User: The target is a bacterial DUF2188 domain-containing protein.

Target sequence: MANYHVTQKKGQDGWNVQKEGGKKASAVASTQKQAEQLAKQFSSNNGGGEVRIHRPNGGPIRDSDTVKPGNDPKSIKDTKY

Starting nanobody, numbered sequentially along the chain: QVQLQESGGGLVQPGGSLRLSCSASGSISSYDYLGWYRQALGKQRELVANIASDGGTAYIDSVKGRFTISRDNAKNMVYLQMNSLKPEDTAVYFCNARRILSDRGYRTENYWGQGTQVTVSS

Modelled complex:
């Protein structure tokens, strides 16, 4: 449903969390590990999908993790108007 | 289970600053990620800033350079310094603590505060 890419452009100090087909990054993280967590979080919250990890400095995809749709068992839905 | 309580919200003019605080009832060092989220009227709750246990930070594009997340493990506090505030930043701001239960399939536990209102109006 929602695939995300973890990328680092050439010369970039940080890592982008990019929704597949999106025009701009959903978030920018200071570390690859943080970007991966956010990509998984965003994917999980949007119906699950693949999180594709790229090599640094504009490199190609090197890994892909499958993320299931999220359901936080500690959350209670709020039905207020 | 951790209880989170936000404070520091209020009414401020555009260009102003606010510092949000989040007090935790237990050790925040036991969580993998701490973060601030916001929800504007009629919209979904969205990430604002996140901080990992190793100090790594992340921000959405619209707040990068204006907002700074920080943490004080000894005091069990998480902070959001908000500078150069804009009307678009008006929302209820929520503190979050996240524990990763499994990287495989990405399972998490999430704990939320009750929220603090930030209103930026001219």
């Amino acid at each position: 449903m929602a695939n995300y890419h973890v990328t680092q452009k050439k010369g970039q100090d940080g890592w982008n969390v990019q929704k597949e087909g999106g025009k701009k990054a959903s978030a920018v993280a200071s570390t690859q590990k943080q970007a991966e967590q956010l990509a998984k979080q965003f994917s999980s919250n949007n119906g699950g999908g693949e999180v594709r990890i790229h090599r640094p400095n504009g490199g190609p995809i090197r890994d892909s993790d499958t993320v299931k749709p999220g359901n936080d068992p500690k959350s209670i839905k709020d039905t207020k108007y | 289970q951790v209880q989170l309580q936000e404070s520091g919200g209020g009414l401020v003019q555009p260009g102003g600053s606010l510092r949000l605080s989040c007090s935790a009832s237990g050790s925040i060092s036991s969580y993998d990620y701490l973060g601030w989220y916001r929800q504007a009227l009629g919209k979904q709750r969205e990430l604002v800033a996140n901080i990992a246990s190793d100090g790594g930070t992340a921000y959405i594009d619209s707040v990068k350079g204006r907002f700074t997340i920080s943490r004080d493990n000894a005091k069990n506090m998480v902070y959001l310094q908000m500078n150069s505030l804009k009307p678009e930043d008006t929302a209820v701001y929520f503190c979050n603590a996240r524990r990763i239960l499994s990287d495989r399939g990405y399972r998490t536990e999430n704990y939320w505060g009750q929220g603090t209102q930030v209103t930026v109006s001219s």

Expert: Every structure here, and every gain, loss or tie, is a computational estimate rather than a measurement.

User: The first variant makes A58N and G105W in the nanobody. Ala58 in CDR2 rests against target Ala29 and Gln34, while Gly105 in CDR3 grazes target Thr66. Is this bad news for binding?

Expert: Yes, predicted binding suffers badly, and no reliable pose emerges. Both edits add bulk, so crowding is plausible, but neither can be singled out.

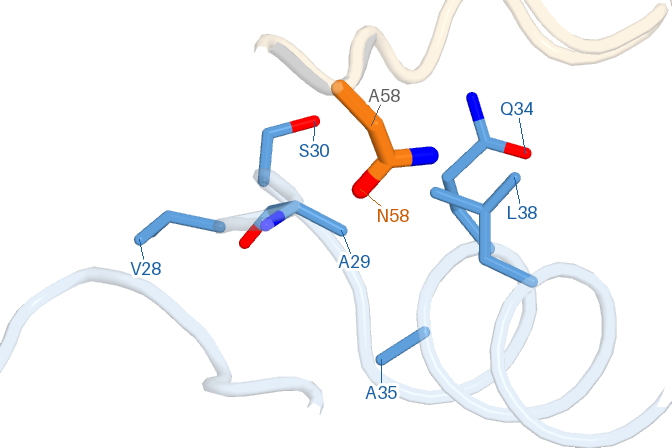
A58N overlaid on the earlier pose near target Ala29 and Gln34, with the old side chain gray, the new one orange and target residues blue. Here and below, any dashes link polar atoms that lie close in one sampled model; the discussion ignores those that don't recur across predictions.

User: Next, A58R replaces that same alanine, and N110R replaces a CDR3 asparagine that brushes target Asp72. Tighter or looser?

Expert: Much looser, by prediction, with no dependable placement on the target. A long, charged arginine may not fit where alanine sits, though either edit could be responsible.

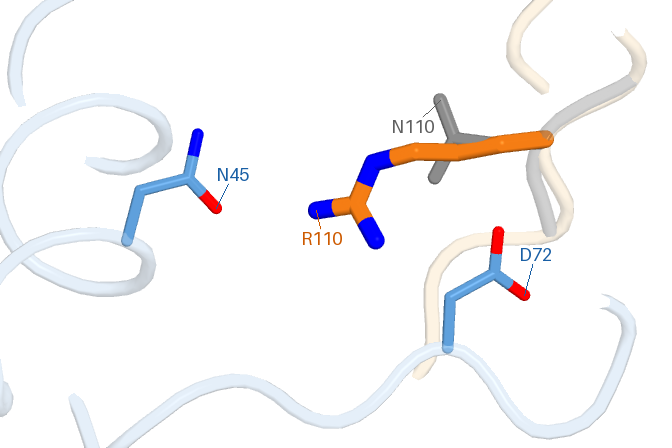
N110R overlaid on the earlier pose, with target Asn45 and Asp72.

User: Try A58F with Y59V. Beside Ala58, the backbone of Tyr59 hydrogen-bonds to the backbone of target Val28. Which binds more strongly, this variant or the running best?

Expert: The running best, by a wide predicted margin. The variant has no convincing pose. Valine can still make backbone bonds, so I suspect the bulky ring at 58, but the pair doesn't establish that.

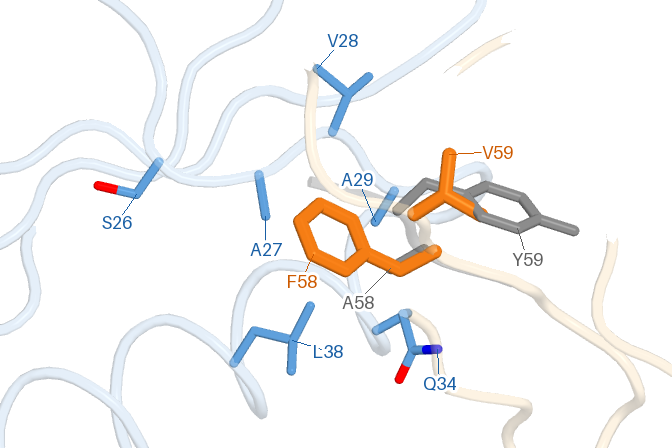
A58F and Y59V overlaid on the earlier pose, near target Val28, Ala29 and Gln34.

User: G105Y alone replaces the glycine that skims target Thr66. Does it bind less well than the running best?

Expert: No, it is predicted to bind about as well, and the edit isn't kept. Tyr105 finds no lasting contact, though the pose shifts and binder Asp103 gains a salt bridge to target Lys40. This position seems to tolerate a ring without profiting from it.

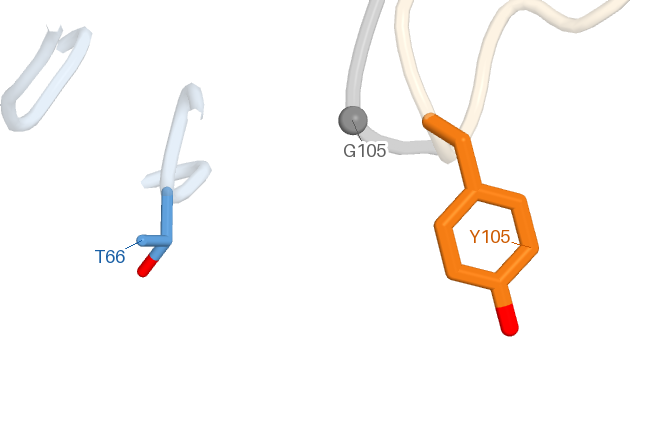
G105Y with target Thr66.

User: N50I changes a CDR2 asparagine that hydrogen-bonds to target Gln34. Is that bad news?

Expert: Yes, modelled binding suffers. The nanobody takes a different pose, with Ile50 against target Phe42. That hydrophobic contact apparently doesn't make up for losing the polar arrangement around Gln34.

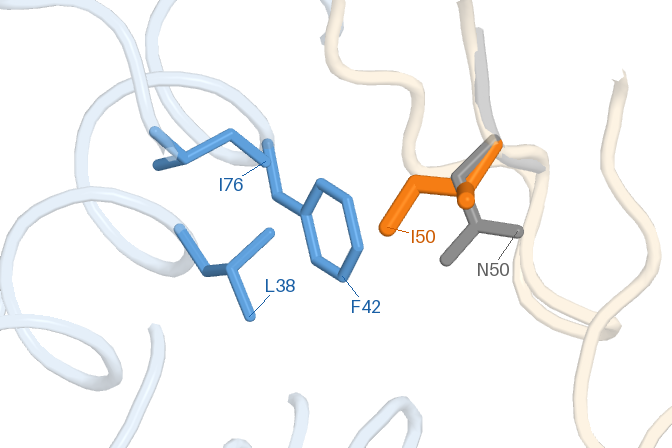
N50I, with the old binder overlaid on the new pose, near target Leu38, Phe42 and Ile76.

User: Now A58L by itself, at the alanine tucked against target Ala29 and Gln34. Tighter or looser?

Expert: Far looser in the prediction, with no trustworthy pose. Here the edit at 58 is enough on its own. Leucine is nonpolar like alanine, so size is the likely problem: the spot seems to have room for little more than a methyl group.

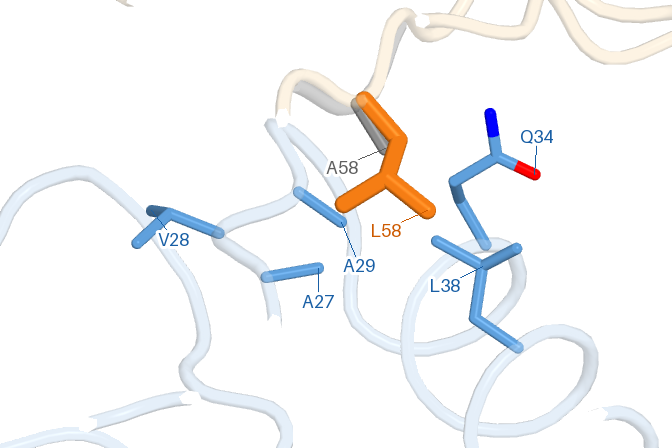
A58L overlaid on the earlier pose, near target Ala29, Gln34 and Leu38.

User: I100T alters a CDR3 isoleucine in light contact with target Gln37. How does it rank against the running best?

Expert: The running best is predicted to bind more strongly. Thr100 makes no consistent contact, and binder Tyr106 loses its packing on target Lys40 and Gln41. The larger, nonpolar isoleucine may help support the loop.

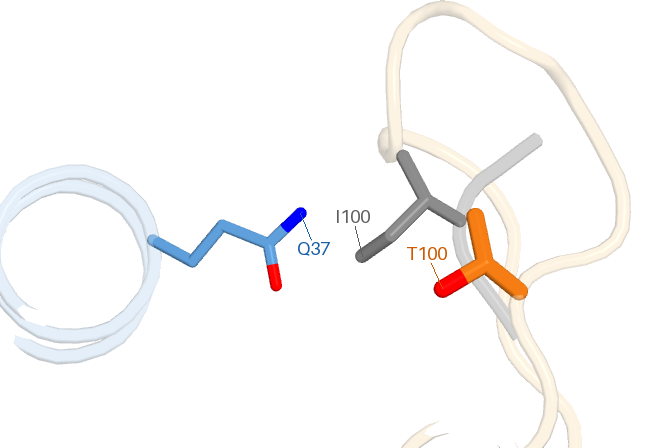
I100T with target Gln37.

User: S53R in CDR2 and S102D in CDR3 replace serines with no regular target contact. Does this variant bind less well?

Expert: No, it is predicted to bind better and becomes the running best, carrying both edits forward. Neither new residue settles on the target, but the pose shifts. Binder Arg104 gains a hydrogen bond to target Lys40, and binder Tyr106 gains one to the backbone of target Thr66 while leaving Gln41 and Ser44. The benefit looks indirect and can't be assigned to either edit.

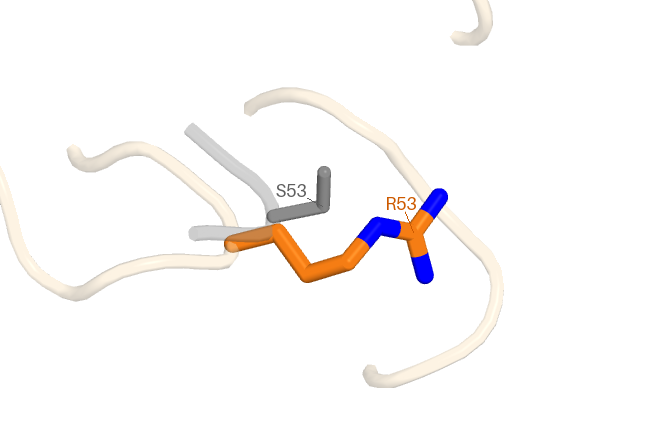
S53R, with no target residue close enough to be drawn.

User: A52D changes a CDR2 alanine that just reaches target Gln34. Bad news for binding?

Expert: No, the prediction is neutral, and alanine stays. Asp52 only brushes target Thr31 and Gln34, while binder Asn50 loses a hydrogen bond to Gln34. The position seems peripheral enough to accept a charge.

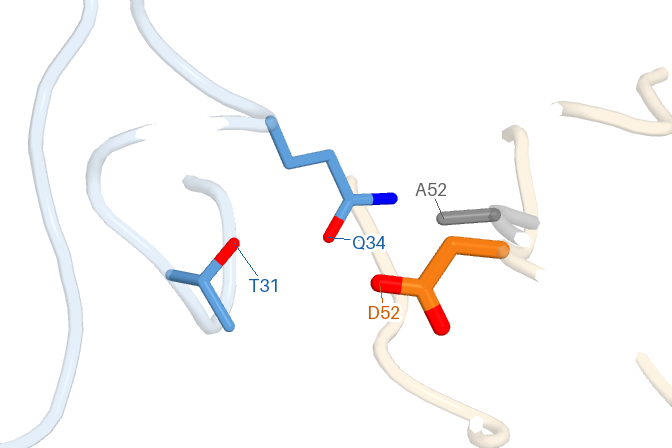
A52D with target Thr31 and Gln34.

User: T108K replaces a CDR3 threonine hydrogen-bonded to target Asp72. Tighter or looser?

Expert: Looser, according to the prediction. Lys108 forms no salt bridge with Asp72 and merely grazes target Thr79 and Lys80. Binder Ile100 also loses its packing on target Gln37. The short threonine probably suits this space better than a long, positive chain.

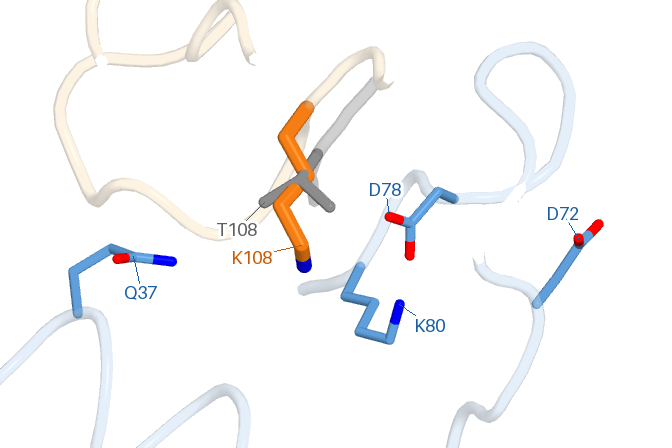
T108K with target Gln37, Asp72, Asp78 and Lys80.

User: Take N110R alone. Asn110 now lightly touches target Asp72, Ser75, Ile76 and Lys77. Which is stronger, variant or running best?

Expert: The running best is predicted to be far stronger. Arg110 does form a salt bridge with Asp72, but the pose shifts and binder Ile100 comes off target Gln37. The new charge pair may come at the expense of the fit elsewhere.

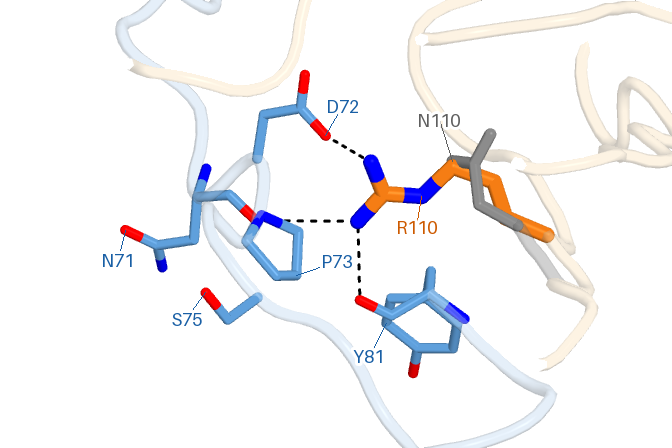
N110R with target Asn71, Asp72, Pro73 and Ser75.

User: Combine A58N, at the alanine against target Ala29 and Gln34, with N110D, at the asparagine near target Asp72. Does that bind less well?

Expert: Yes, much less well by prediction, and no pose is credible. Crowding at 58 would fit the leucine result, and Asp110 might repel Asp72, but their effects can't be separated.

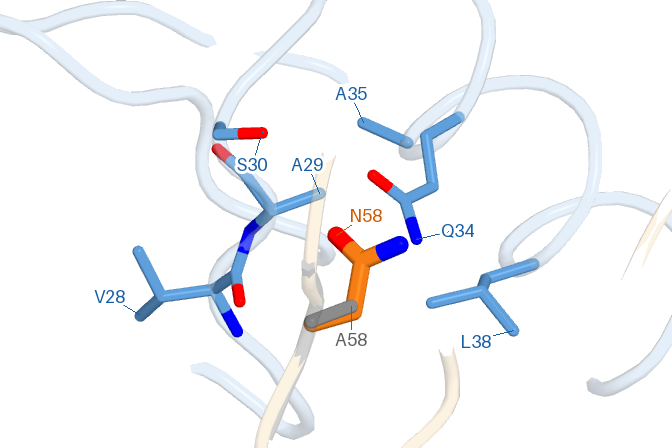
A58N overlaid on the earlier pose, near target Ala29, Ser30 and Gln34.

User: R98M replaces a CDR3 arginine that lies against target Gln41 and forms a salt bridge with target Asp72. Is it bad news?

Expert: No, good news: predicted binding rises, and Met98 joins the running best. It only grazes target Gln37 and Gln41, and both the salt bridge and binder Thr108's hydrogen bond to Asp72 disappear. The contacts don't explain the gain; perhaps an uncharged chain is less costly to bury here.

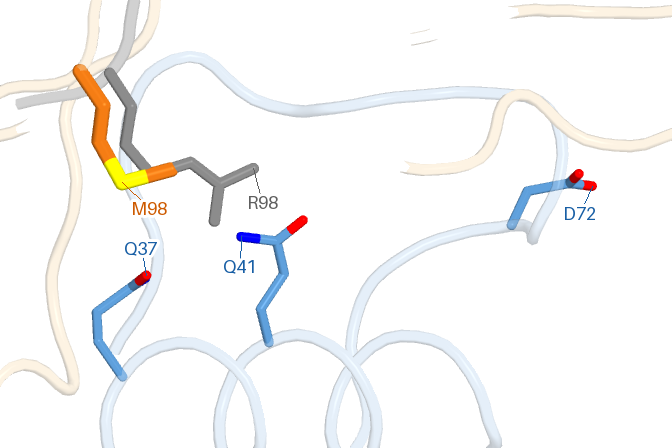
R98M with target Gln37, Gln41 and Asp72.

User: N50D comes with A58G. Asn50 hydrogen-bonds to target Gln34, and Ala58 sits against Gln34 and Ala29. Tighter or looser?

Expert: Much looser as modelled, with no reliable pose. Aspartate loses asparagine's side-chain hydrogen-bond donor and adds charge, while glycine removes the methyl and makes the backbone more flexible. Either could be to blame.

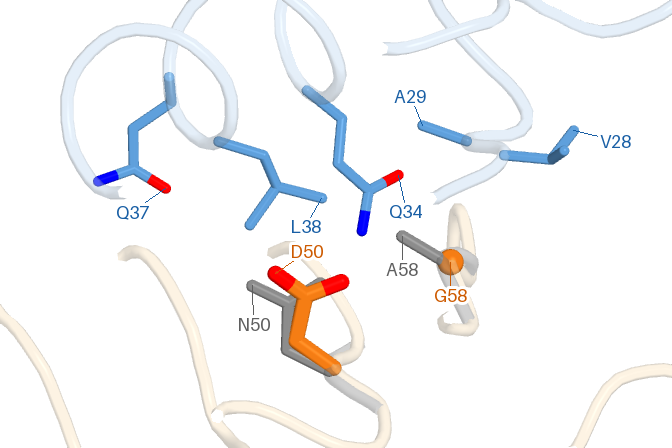
N50D and A58G overlaid on the earlier pose, near target Ala29, Gln34 and Leu38.

User: Y59F and Y106F each remove a hydroxyl. Tyr59 pairs with target Val28 through the backbone, and Tyr106 in CDR3 leans on target Lys40. How does the variant rank?

Expert: The variant is predicted to be stronger and becomes the running best, with both edits. Phe59 keeps the backbone bond, and Phe106 lies against target Asp65 as well as Lys40. A less polar ring may settle better there, though either edit could supply the gain.

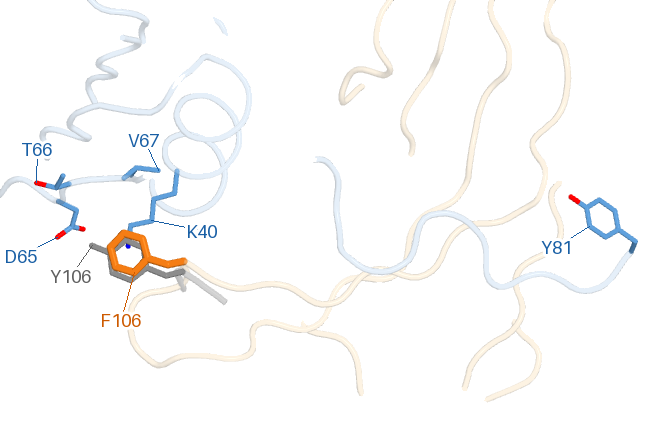
Y106F with target Lys40, Asp65 and Thr66.

User: Consider M98R with F106Y. Met98 skims target Gln37 and Gln41, and Phe106 rests on target Lys40 and Asp65. Does this bind less well?

Expert: Yes, less well in the prediction. Arg98 packs against Gln41, but Tyr106 only brushes target Asp65 and Thr66. That fits a preference for nonpolar residues at these positions, without isolating either.

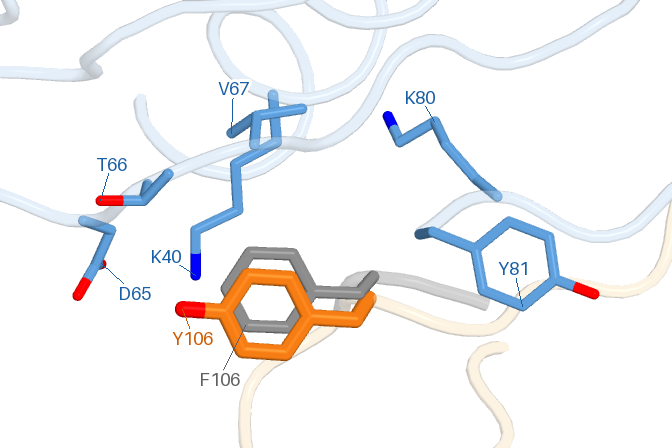
F106Y with target Lys40, Asp65 and Thr66.

User: L101P and N110T change two CDR3 residues that currently have no persistent target contact. Bad news?

Expert: Yes, predicted binding drops sharply. Pro101 has no steady contact either, and Thr110 just reaches target Ile76. Binder Arg104 and Phe106 lose their contacts with target Asp65, and binder Tyr37 loses its packing on target Gln41. Proline may distort the loop, though the threonine could also contribute.

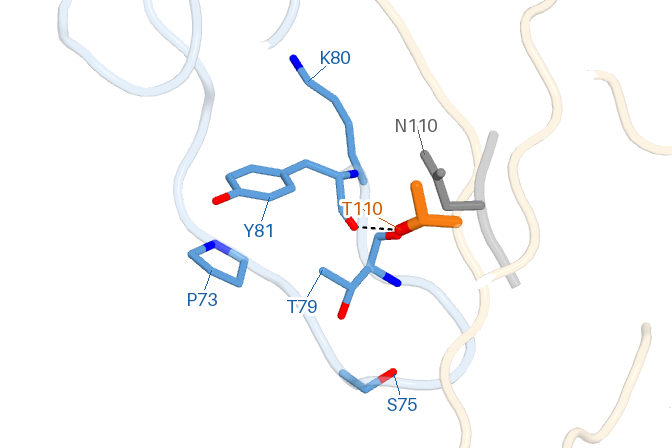
N110T with target Pro73, Ser75, Thr79 and Lys80.

User: Which design is best overall?

Expert: The one carrying S53R, Y59F, R98M, S102D and Y106F. It has a confidently modelled interface and is predicted to bind far better than the start.

Final sequence: QVQLQESGGGLVQPGGSLRLSCSASGSISSYDYLGWYRQALGKQRELVANIARDGGTAFIDSVKGRFTISRDNAKNMVYLQMNSLKPEDTAVYFCNAMRILDDRGFRTENYWGQGTQVTVSS

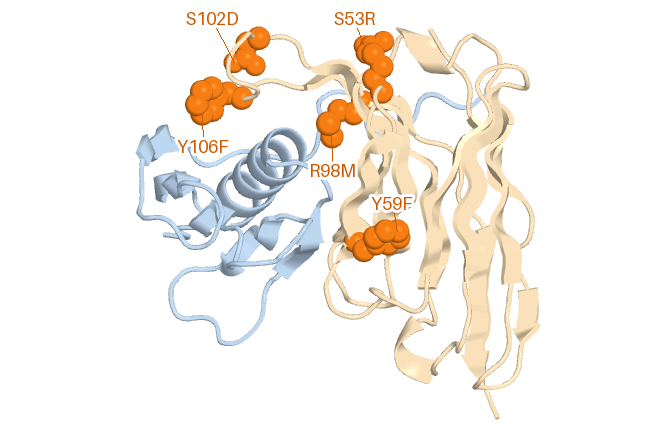
The final complex, with the target pale blue, the binder pale orange and side chains that differ from the start as orange spheres.

User: What does this target want from a binder?

Expert: The predictions favor a close CDR2 fit along the target's strand and adjoining loop. Binder Thr57, Phe59 and framework Asp61 pair backbone to backbone with target Ser30, Val28 and Ser26, and Asp61 adds a salt bridge to target Lys24. Position 58 appears to need alanine's small size, and position 50 a neutral, polar partner for target Gln34.

On the target's helix, binder Tyr33 covers Gln34 and Gln37, Tyr37 hydrogen-bonds to Gln41, and hydrophobic Leu47 meets Leu38 and Phe42. In CDR3, the predictions favor uncharged Met98, nonpolar Ile100 against target Gln37, and short Thr108. Binder Arg104 and the ring of Phe106 engage target Lys40 and Asp65. Arg53 and Asp102 are supported only as a pair.

They argue against bulk at 58, isoleucine at 50, threonine at 100 and lysine at 108, and suggest caution with proline at 101. They also discourage chasing target Asp72 with arginine at 98 or 110, since designs without those salt bridges are predicted to bind better.